# An antibody Fv against a four-helix bundle

The target is a four-helix bundle protein from an Acidobacteriota bacterium: MAILTDLVVWQLADELRNEVFRLVGAERVHGDFRFRDQIRSAVSGVAANIAEGYGRRSHAEFARFLDFAMGSLRETENWLLDGAARGYWTSKQTSSAKLLCKRLTVALNNLRKYLRSTQTP

The starting antibody Fv is: VH: EVKLVESGGGLVKLGGSLKLSCAASGFTFSNSSMSWVRQTPEKRLELVAAIDFGDGDTYYPDTVKGLFTISRDNAKNTLYLQMSRLKSEDTALYYCTRDNPFVYGLNAFAYWGQGTSVTVSS VL: DIVLTQSTSSLSASLGDRVTITCRASQDIYKFLSWYQQRPDGTVKLLIYYTSLLHSGVPSRFSGSGSGTDYSLTITNLEQEDIATYFCQQNLDDPPWTFGGGTKLEIK

Computed backbone of the complex, before any changes:
């Protein structure tokens, strides 16, 4: 069994978290504490749900936590759009985070599909 | 242990047809994405077909689209490549490959067979 | 299609050496790069995925690094069994998942 940090879904989630934390470190975001708390919480939930699901006994439980991770990812995407609308970032400044979200979506979907097709022993 | 064993290669004339097989064992075949990768005489590697889990989506590069068909028989743990209207540039060593999306997240060629040789002669 | 270029096609080194093989992509591939070893008998094995993660059973003397368009494979303490051709490969998004042209490593 691969360890958690060998999983590409976890690597992508960790990289996304780092990128979002970088974005909210910008001067324009500094005083908007509620926005910063919300997006940090959402993006941290992506990796946290992957980690929790990985620790579960069954593939069905793992897939359920990947559903939660996908939800946190969608929330993160919404906050990125909202931050751009608030004038915190340009489209260019968020391009890396958006691309990580796209890739993480594909990786999460592939893993969920794999887990759903796997028979429990 | 994961094992992939290709067969069905050989000498074939221009315009001919050939069906390659890949016998798989050591993993749950029906939940693996599988691919065919060929190595040309110039030693270049190229993907020629991929098939997703079970009866999933297929991919073909433009060079073989409409000419090659990838398929799988989950009951027999066997992957196939049907090749038609073969050209000299289809001469290559054909490898069967398997990914592991649990670890890699996207398609990677985690396990390879030994290859089966196809030679297209005039 | 994303083109991968391995600028060195052949490389000679001595046992115990450190060698570095490079791979350049025609666009940013965001660390979705794998390395494969093809032995002279045609056997192909995955070495590294996602730029730097070792595939199970691969010796720690193999390592990978890079970002953006520039990636490398490093082999330290070169051994006789490392005689092989090394290919990079990208799996950024949808197919085709393209390969570099390969770098043949020989022991002098």
């Amino acid at each position: 069994m691969a360890i958690l940090t060998d999983l590409v879904v976890w690597q992508l989630a960790d990289e996304l978290r780092n990128e979002v934390f970088r974005l909210v470190g910008a001067e324009r975001v500094h005083g908007d504490f509620r926005f910063r708390d919300q997006i940090r919480s959402a993006v941290s939930g992506v990796a946290a749900n992957i980690a929790e699901g990985y620790g579960r006994r069954s593939h069905a439980e793992f897939a359920r936590f990947l559903d939660f991770a996908m939800g946190s990812l969608r929330e993160t995407e919404n906050w990125l759009l909202d931050g751009a609308a608030r004038g915190y970032w340009t489209s260019k400044q968020t391009s890396s985070a958006k691309l990580l979200c796209k890739r993480l979506t594909v990786a999460l979907n592939n893993l969920r599909k794999y887990l759903r097709s796997t028979q429990t022993p | 242990e994961v094992k992939l064993v290709e067969s069905g290669g050989g000498l074939v004339k221009l315009g001919g047809s050939l069906k390659l097989s890949c016998a798989a064992s050591g993993f749950t075949f029906s939940n693996s994405s599988m691919s065919w990768v060929r190595q040309t005489p110039e030693k270049r590697l190229e993907l020629v077909a991929a098939i997703d889990f079970g009866d999933g989506d297929t991919y073909y590069p433009d060079t073989v689209k409409g000419l090659f068909t990838i398929s799988r028989d989950n009951a027999k743990n066997t992957l196939y490549l049907q090749m038609s209207r073969l050209k000299s540039e289809d001469t290559a060593l054909y490898y069967c490959t398997r990914d592991n999306p649990f670890v890699y997240g996207l398609n990677a060629f985690a396990y390879w067979g030994q290859g089966t040789s196809v030679t297209v002669s005039s | 299609d994303i083109v991968l270029t391995q600028s060195t096609s052949s490389l000679s080194a001595s046992l115990g050496d450190r060698v570095t093989i490079t791979c350049r992509a025609s666009q940013d591939i965001y660390k979705f790069l794998s390395w494969y070893q093809q032995r002279p008998d045609g056997t192909v094995k995955l070495l590294i995925y996602y730029t730097s993660l070792l595939h199970s059973g691969v010796p720690s003397r193999f390592s990978g690094s890079g970002s953006g368009t520039d990636y490398s494979l490093t082999i330290t303490n070169l051994e006789q069994e490392d005689i092989a051709t090394y290919f990079c490969q990208q799996n950024l998004d949808d197919p085709p998942w393209t390969f570099g042209g390969g770098t043949k490593l020989e022991i002098k």

The site spans two main stretches of the target, from Asp6 to Glu15 and from Leu99 to Thr118, with Tyr54 and Phe62 also contributing. It is mostly helical and mixes hydrophobic side chains with charged ones such as Glu15, Arg103 and Lys113. Antibody residues are marked VH or VL and numbered sequentially along each chain, and unmarked residues belong to the target.

All structures and binding changes here are computed rather than measured, and reflect how a predictive model rates each variant's interface. Each variant is built on and compared with the template, the best design up to that point.

## The edges of the site

What happens when VH Asn31Asp, VL Tyr30Ser and VL Asp93Gln are made together? At the start, VH Asn31 rests on Ser117, VL Tyr30 lies against Leu99, and VL Asp93 forms salt bridges with Lys102 and Arg103. Predicted binding is greatly improved, and this variant becomes the template.

VH Asp31 now meets Tyr114 and Thr118. VL Ser30 and VL Gln93 both pack against Arg103 and hydrogen bond to it, with the glutamine also reaching its backbone and Val106. Elsewhere, VH Phe53 gains contact with Ser117, VH Val103 with Asp6, and VH Asp57 pairs with Lys113. A close polar fit around Arg103 may be worth more than the lost salt bridges, though no single substitution can take the credit.

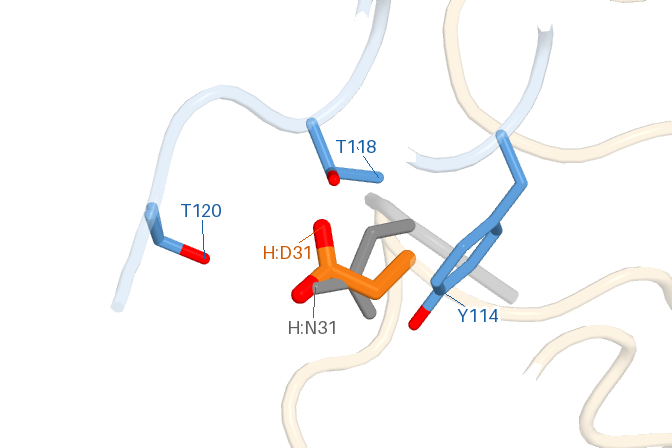
VH Asn31Asp near Tyr114, Thr118 and Thr120, with the old binder laid onto the new pose, the old side chain gray, the new one orange and target residues blue. Each close-up shows one of several predicted models, with close polar atoms joined by dashes; the text follows the consensus of the predictions, so the two can differ.

## The VH loops around Tyr114

How does VH Phe53His fare? This CDR-H2 phenylalanine lies across Lys113, Tyr114 and Ser117. The variant ranks far worse, and the model cannot place it with confidence. Histidine keeps a ring but is smaller and more polar, so it probably covers this surface less well.

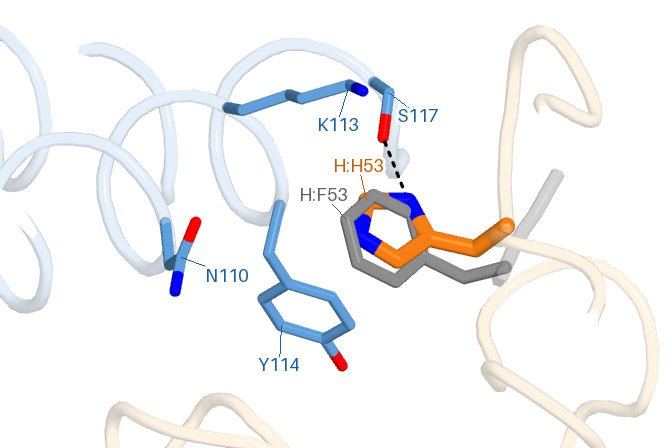
VH Phe53His beside Asn110, Lys113, Tyr114 and Ser117.

What comes of combining VH Phe102Lys, VH Leu106Tyr and VL Ser30Asp? VH Phe102 sits among Tyr54, Phe62, Tyr114 and Leu115, VH Leu106 touches Asn110, and VL Ser30 hydrogen bonds to Arg103. Predicted binding is much weaker, with no reliable pose. Putting a charged lysine in a hydrophobic pocket is a likely cost, although the other two substitutions may contribute.

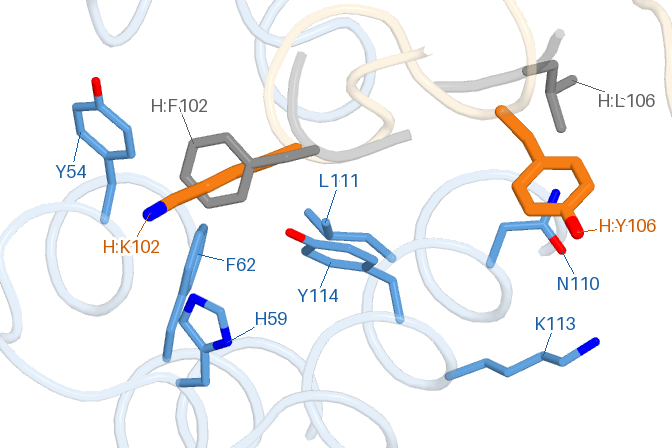
VH Phe102Lys and VH Leu106Tyr, shown with Tyr54, Phe62, Asn110, Leu111 and Tyr114.

What does VH Pro101Gly do to CDR-H3? The proline packs against Tyr114. The modelled interaction gets much weaker. Glycine only grazes Leu111, VH Phe102 loses Tyr54, and VH Val103 loses both its contact with Asp6 and its backbone hydrogen bond to Val8. With no side chain and more backbone freedom, glycine probably lets the neighboring residues slip out of place.

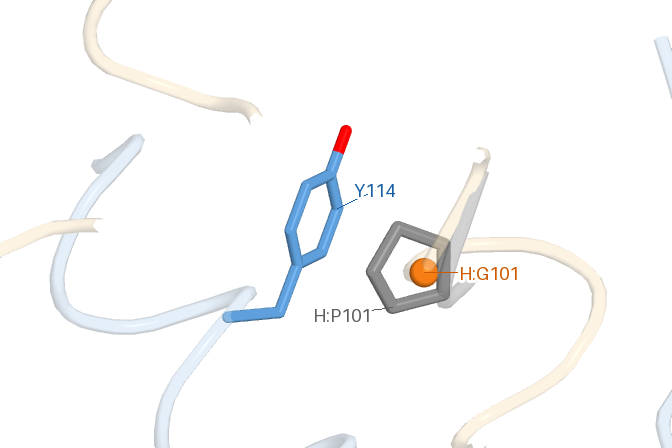
VH Pro101Gly next to Tyr114.

## The helix from Arg103 to Tyr114

What is the effect of VL Leu92Phe? This CDR-L3 leucine leans on Arg103. The variant is far inferior by the score, and its position on the target is uncertain. Aromatic rings can stack on arginine, but this one may be too bulky for a spot where several VL residues already surround Arg103.

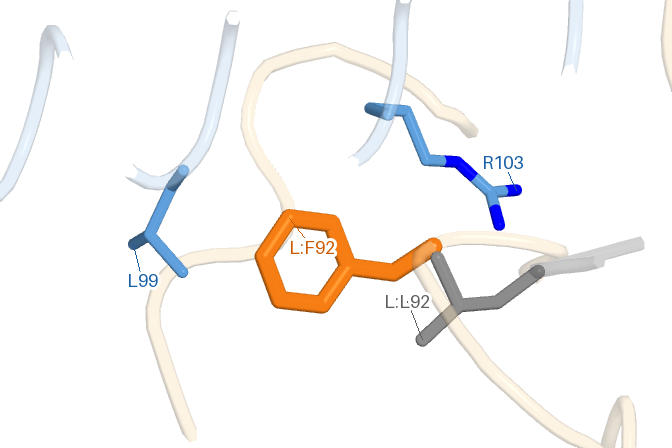
VL Leu92Phe near Leu99 and Arg103.

And VH Phe53Asp with VL Phe32Thr and VL Leu92Tyr? VH Phe53 covers Lys113, Tyr114 and Ser117, VL Phe32 spans Leu12 and Arg103, and VL Leu92 also touches Arg103. Predicted binding is sharply reduced, and no trustworthy complex emerges. Two broad hydrophobic contacts give way to small polar groups while a ring replaces the leucine, and any of these could be responsible.

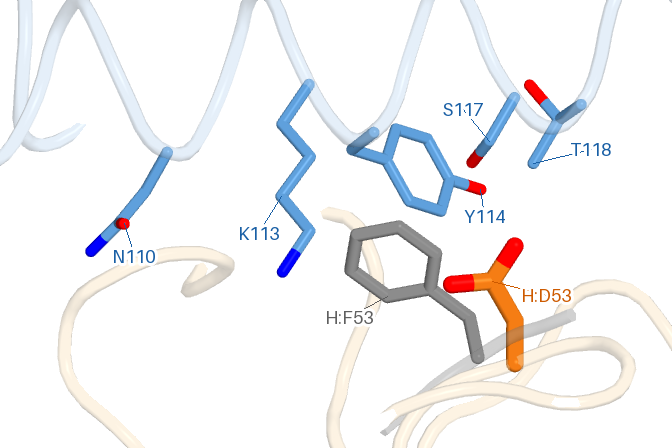
VH Phe53Asp near Lys113, Tyr114 and Ser117, with the variant laid onto the earlier design's pose.

What follows from VH Pro101Arg? The template's proline rests against Tyr114. Predicted binding is stronger, and the variant becomes the new template. Arginine also packs on Tyr114, while VH Leu106 eases away from Asn110. Its long side chain and flat, charged tip may suit the tyrosine ring, but it gains no new partner, so the contacts alone do not explain the improvement.

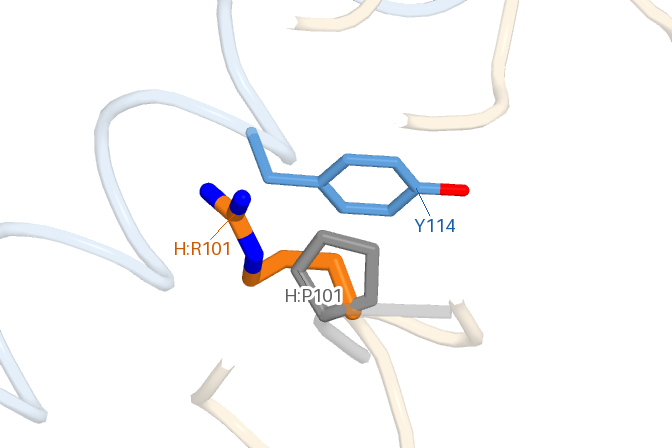
VH Pro101Arg alongside Tyr114.

Where does the combination of VH Phe53Met, VH Arg101Ala and VL Leu92Phe land? Both VH residues contact Tyr114, with VH Phe53 also touching Lys113 and Ser117, while VL Leu92 meets Arg103. It ranks far worse and yields no dependable pose. VL Leu92Phe is already costly alone, so this says little about methionine or alanine, though both would be expected to cover Tyr114 less fully.

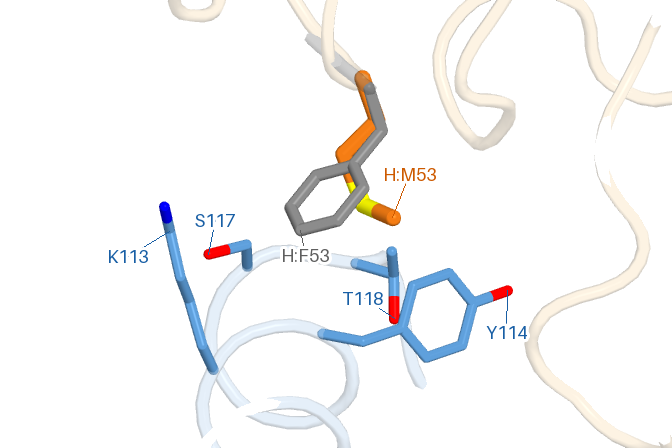
VH Phe53Met near Lys113, Tyr114 and Ser117, with the variant laid onto the earlier design's pose.

How do VH Phe102Tyr, VH Tyr104Phe and VL Ser30Tyr behave together? VH Phe102 fills the pocket of Tyr54, Phe62, Tyr114 and Leu115, VH Tyr104 only brushes Val8, and VL Ser30 bonds to Arg103. The modelled interaction becomes much weaker.

VH Tyr102 stays in the pocket but trades Tyr54 for Leu7, and VH Phe104 remains peripheral. VL Tyr30 returns to Leu99, giving up the serine's hydrogen bond. VL Gln93 also loses its bond to the Arg103 backbone, and VH Val103 leaves Asp6. Both the extra hydroxyl in the pocket and the looser hold on Arg103 are plausible causes.

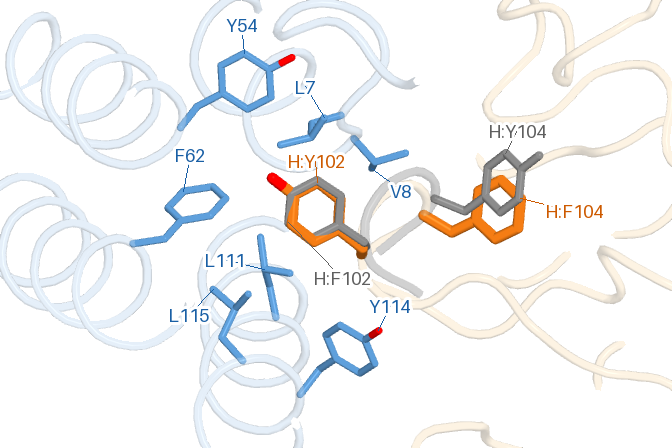
VH Phe102Tyr and VH Tyr104Phe among Leu7, Val8, Tyr54, Phe62, Tyr114 and Leu115.

## The rim at Thr118 and the surface near Val8

What does VH Asp31Tyr bring? In the current template, this CDR-H1 aspartate touches Thr118. Predicted binding falls steeply, and the model finds no convincing placement. A large ring may not fit at the end of this helix, or the negative charge may matter, but the aspartate's modest contact does not settle which.

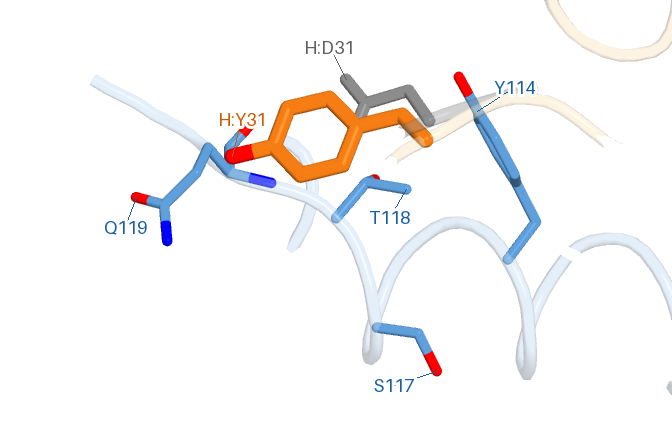
VH Asp31Tyr near Tyr114, Ser117 and Thr118, with the variant laid onto the earlier design's pose.

What about VL Lys31Arg, VL Tyr49Phe and VL Leu92Val? VL Lys31 forms a salt bridge with Glu15, and VL Leu92 rests on Arg103. The framework residue VL Tyr49 packs on Val8 and hydrogen bonds to the Asp6 backbone. The variant is far inferior by the score, with its pose left in doubt. Each substitution looks conservative, yet phenylalanine lacks the bonding hydroxyl, valine has a shorter reach and arginine presents its charge differently. Their effects cannot be separated here.

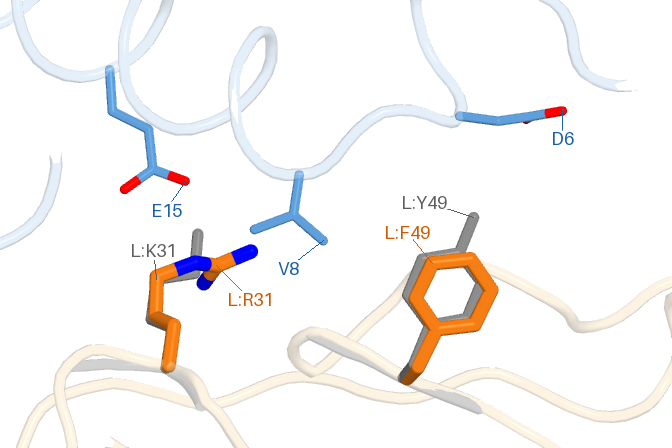
VL Tyr49Phe and VL Lys31Arg near Asp6, Val8 and Glu15, with the variant laid onto the earlier design's pose.

How does the interface respond to VH Tyr104Ser? The tyrosine makes only glancing contact with Val8. Predicted binding is essentially unchanged, and the template is kept. Serine is just as marginal a contact, which suggests that the ring contributes little despite its place in CDR-H3.

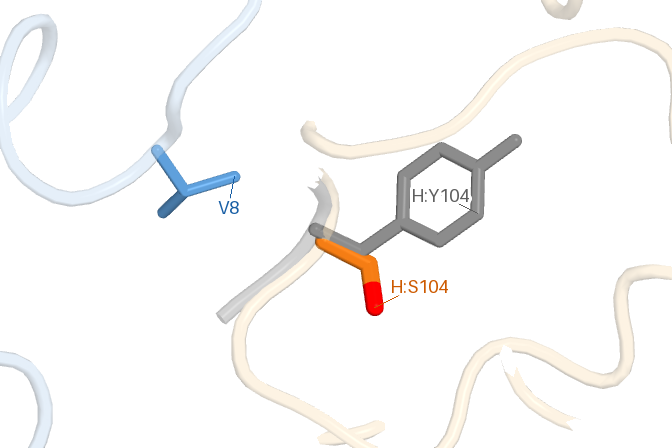
VH Tyr104Ser near Val8.

What does the extra carbon of VH Asp31Glu do? The aspartate sits against Thr118. The two designs rank about level, so aspartate stays. Glutamate keeps both the contact and the charge, and this rim position seems to accept either length of acidic side chain.

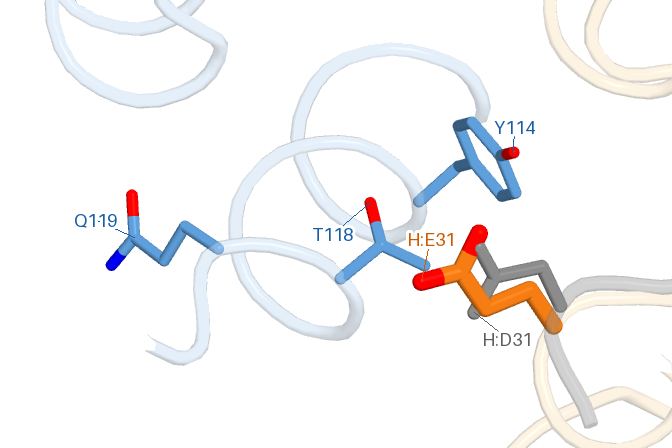
VH Asp31Glu beside Tyr114, Thr118 and Gln119.

## Contacts at Gln11, Arg103 and Lys113

What results from VH Arg101Ser, VL Leu53Ile and VL Gln93Asp? VH Arg101 packs on Tyr114 and VL Leu53 on Gln11, while VL Gln93 touches Val106 and hydrogen bonds to both the side chain and backbone of Arg103. Predicted binding is greatly reduced.

VH Ser101 and VL Ile53 keep the same partners. VL Asp93 forms a salt bridge with Arg103 but lacks the backbone bond and the packing. This fits the idea that glutamine's reach matters more than a charge pair, although shrinking VH Arg101 may also cost.

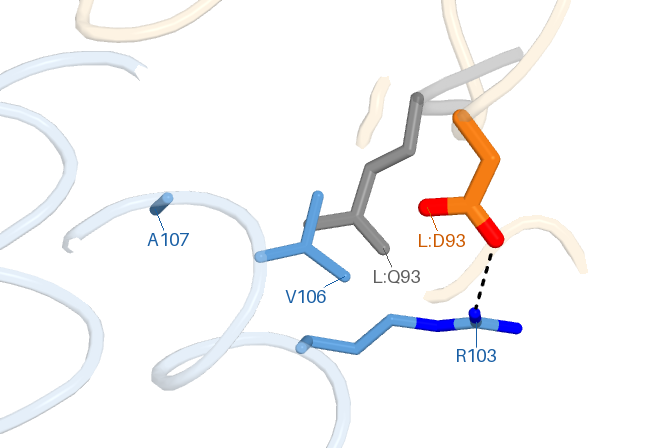
VL Gln93Asp next to Arg103, Val106 and Ala107.

How does VL Tyr50Leu compare? This CDR-L2 tyrosine lies along Val8, Gln11, Leu12 and Glu15, and hydrogen bonds to Glu15. The variant ranks far worse and cannot be positioned reliably. Leucine offers neither the broad ring nor the hydroxyl, and this helix face probably benefits from both.

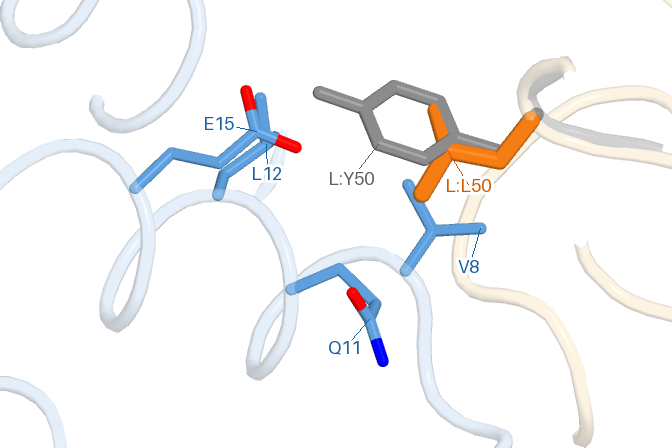
VL Tyr50Leu near Val8, Gln11, Leu12 and Glu15, with the variant laid onto the earlier design's pose.

What happens with VH Asp52Tyr, VH Tyr104Leu and VL Leu92Tyr? VH Asp52 pairs with Lys113, VH Tyr104 skims Val8, and VL Leu92 contacts Arg103. The modelled interaction gets far weaker, and no clear pose results. Since VH position 104 tolerates serine, the likelier causes are removal of the salt bridge and another aromatic ring at VL position 92.

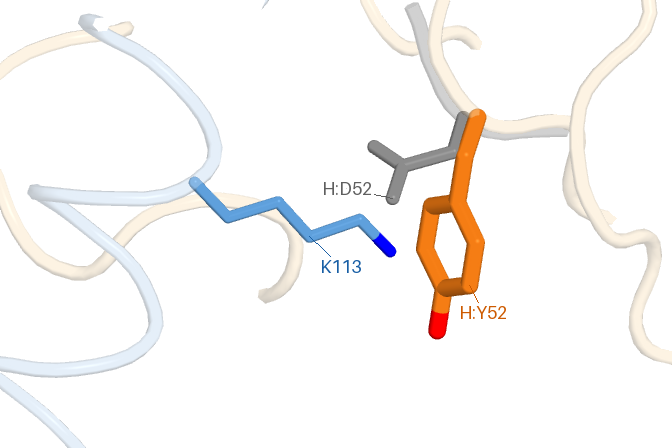
VH Asp52Tyr beside Lys113, with the variant laid onto the earlier design's pose.

And what of VH Tyr104Lys, VH Leu106Trp and VL Leu92Arg? The two VH residues only graze Val8 and Asn110, respectively, while VL Leu92 presses on Arg103. Predicted binding is much weaker, and the arrangement of the complex is uncertain. The new arginine may repel Arg103 and the tryptophan may crowd the interface, but neither is tested alone.

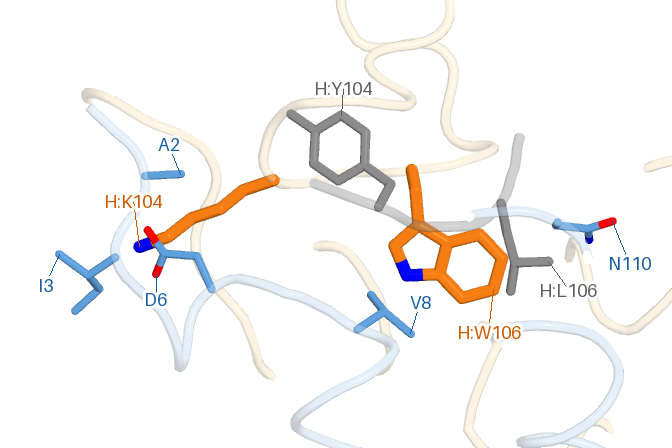
VH Tyr104Lys and VH Leu106Trp near Asp6, Val8 and Asn110, with the variant laid onto the earlier design's pose.

## What the target asks of a binder

The best design carries VH Asn31Asp, VH Pro101Arg, VL Tyr30Ser and VL Asp93Gln. It ranks far better than the start, and its interface is predicted with confidence.

Its sequence is: VH: EVKLVESGGGLVKLGGSLKLSCAASGFTFSDSSMSWVRQTPEKRLELVAAIDFGDGDTYYPDTVKGLFTISRDNAKNTLYLQMSRLKSEDTALYYCTRDNRFVYGLNAFAYWGQGTSVTVSS VL: DIVLTQSTSSLSASLGDRVTITCRASQDISKFLSWYQQRPDGTVKLLIYYTSLLHSGVPSRFSGSGSGTDYSLTITNLEQEDIATYFCQQNLQDPPWTFGGGTKLEIK

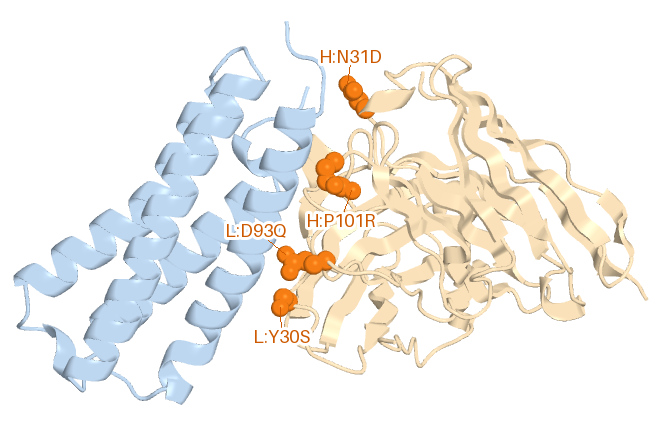
The final complex, with the target pale blue, the binder pale orange and the side chains that differ from the start as orange spheres.

Around Tyr114, the predictions favor phenylalanine at VH 53 and arginine at VH 101. The designs that rank best also keep VH Phe102 in the hydrophobic pocket, VH Val103 bonded backbone to backbone with Val8, and VH Asp52 paired with Lys113. At the rim, VH 31 takes either acidic residue, and VH 104 can lose its ring.

Around Arg103, the favored arrangement is a pair of neutral hydrogen-bonding side chains, VL Ser30 and VL Gln93, with packing from VL Phe32 and VL Leu92. Along the helix near the target's N terminus, VL Tyr50 supplies both a ring and a hydroxyl, flanked by VL Tyr49 and by the salt bridge from VL Lys31 to Glu15.

The clearest things to avoid, each predicted to be very costly alone, are histidine at VH 53, glycine at VH 101, tyrosine at VH 31, leucine at VL 50 and phenylalanine at VL 92. Every variant that replaces VL Leu92 or VH Phe102 ranks far worse, though most carry other substitutions too, so those broader preferences are less certain.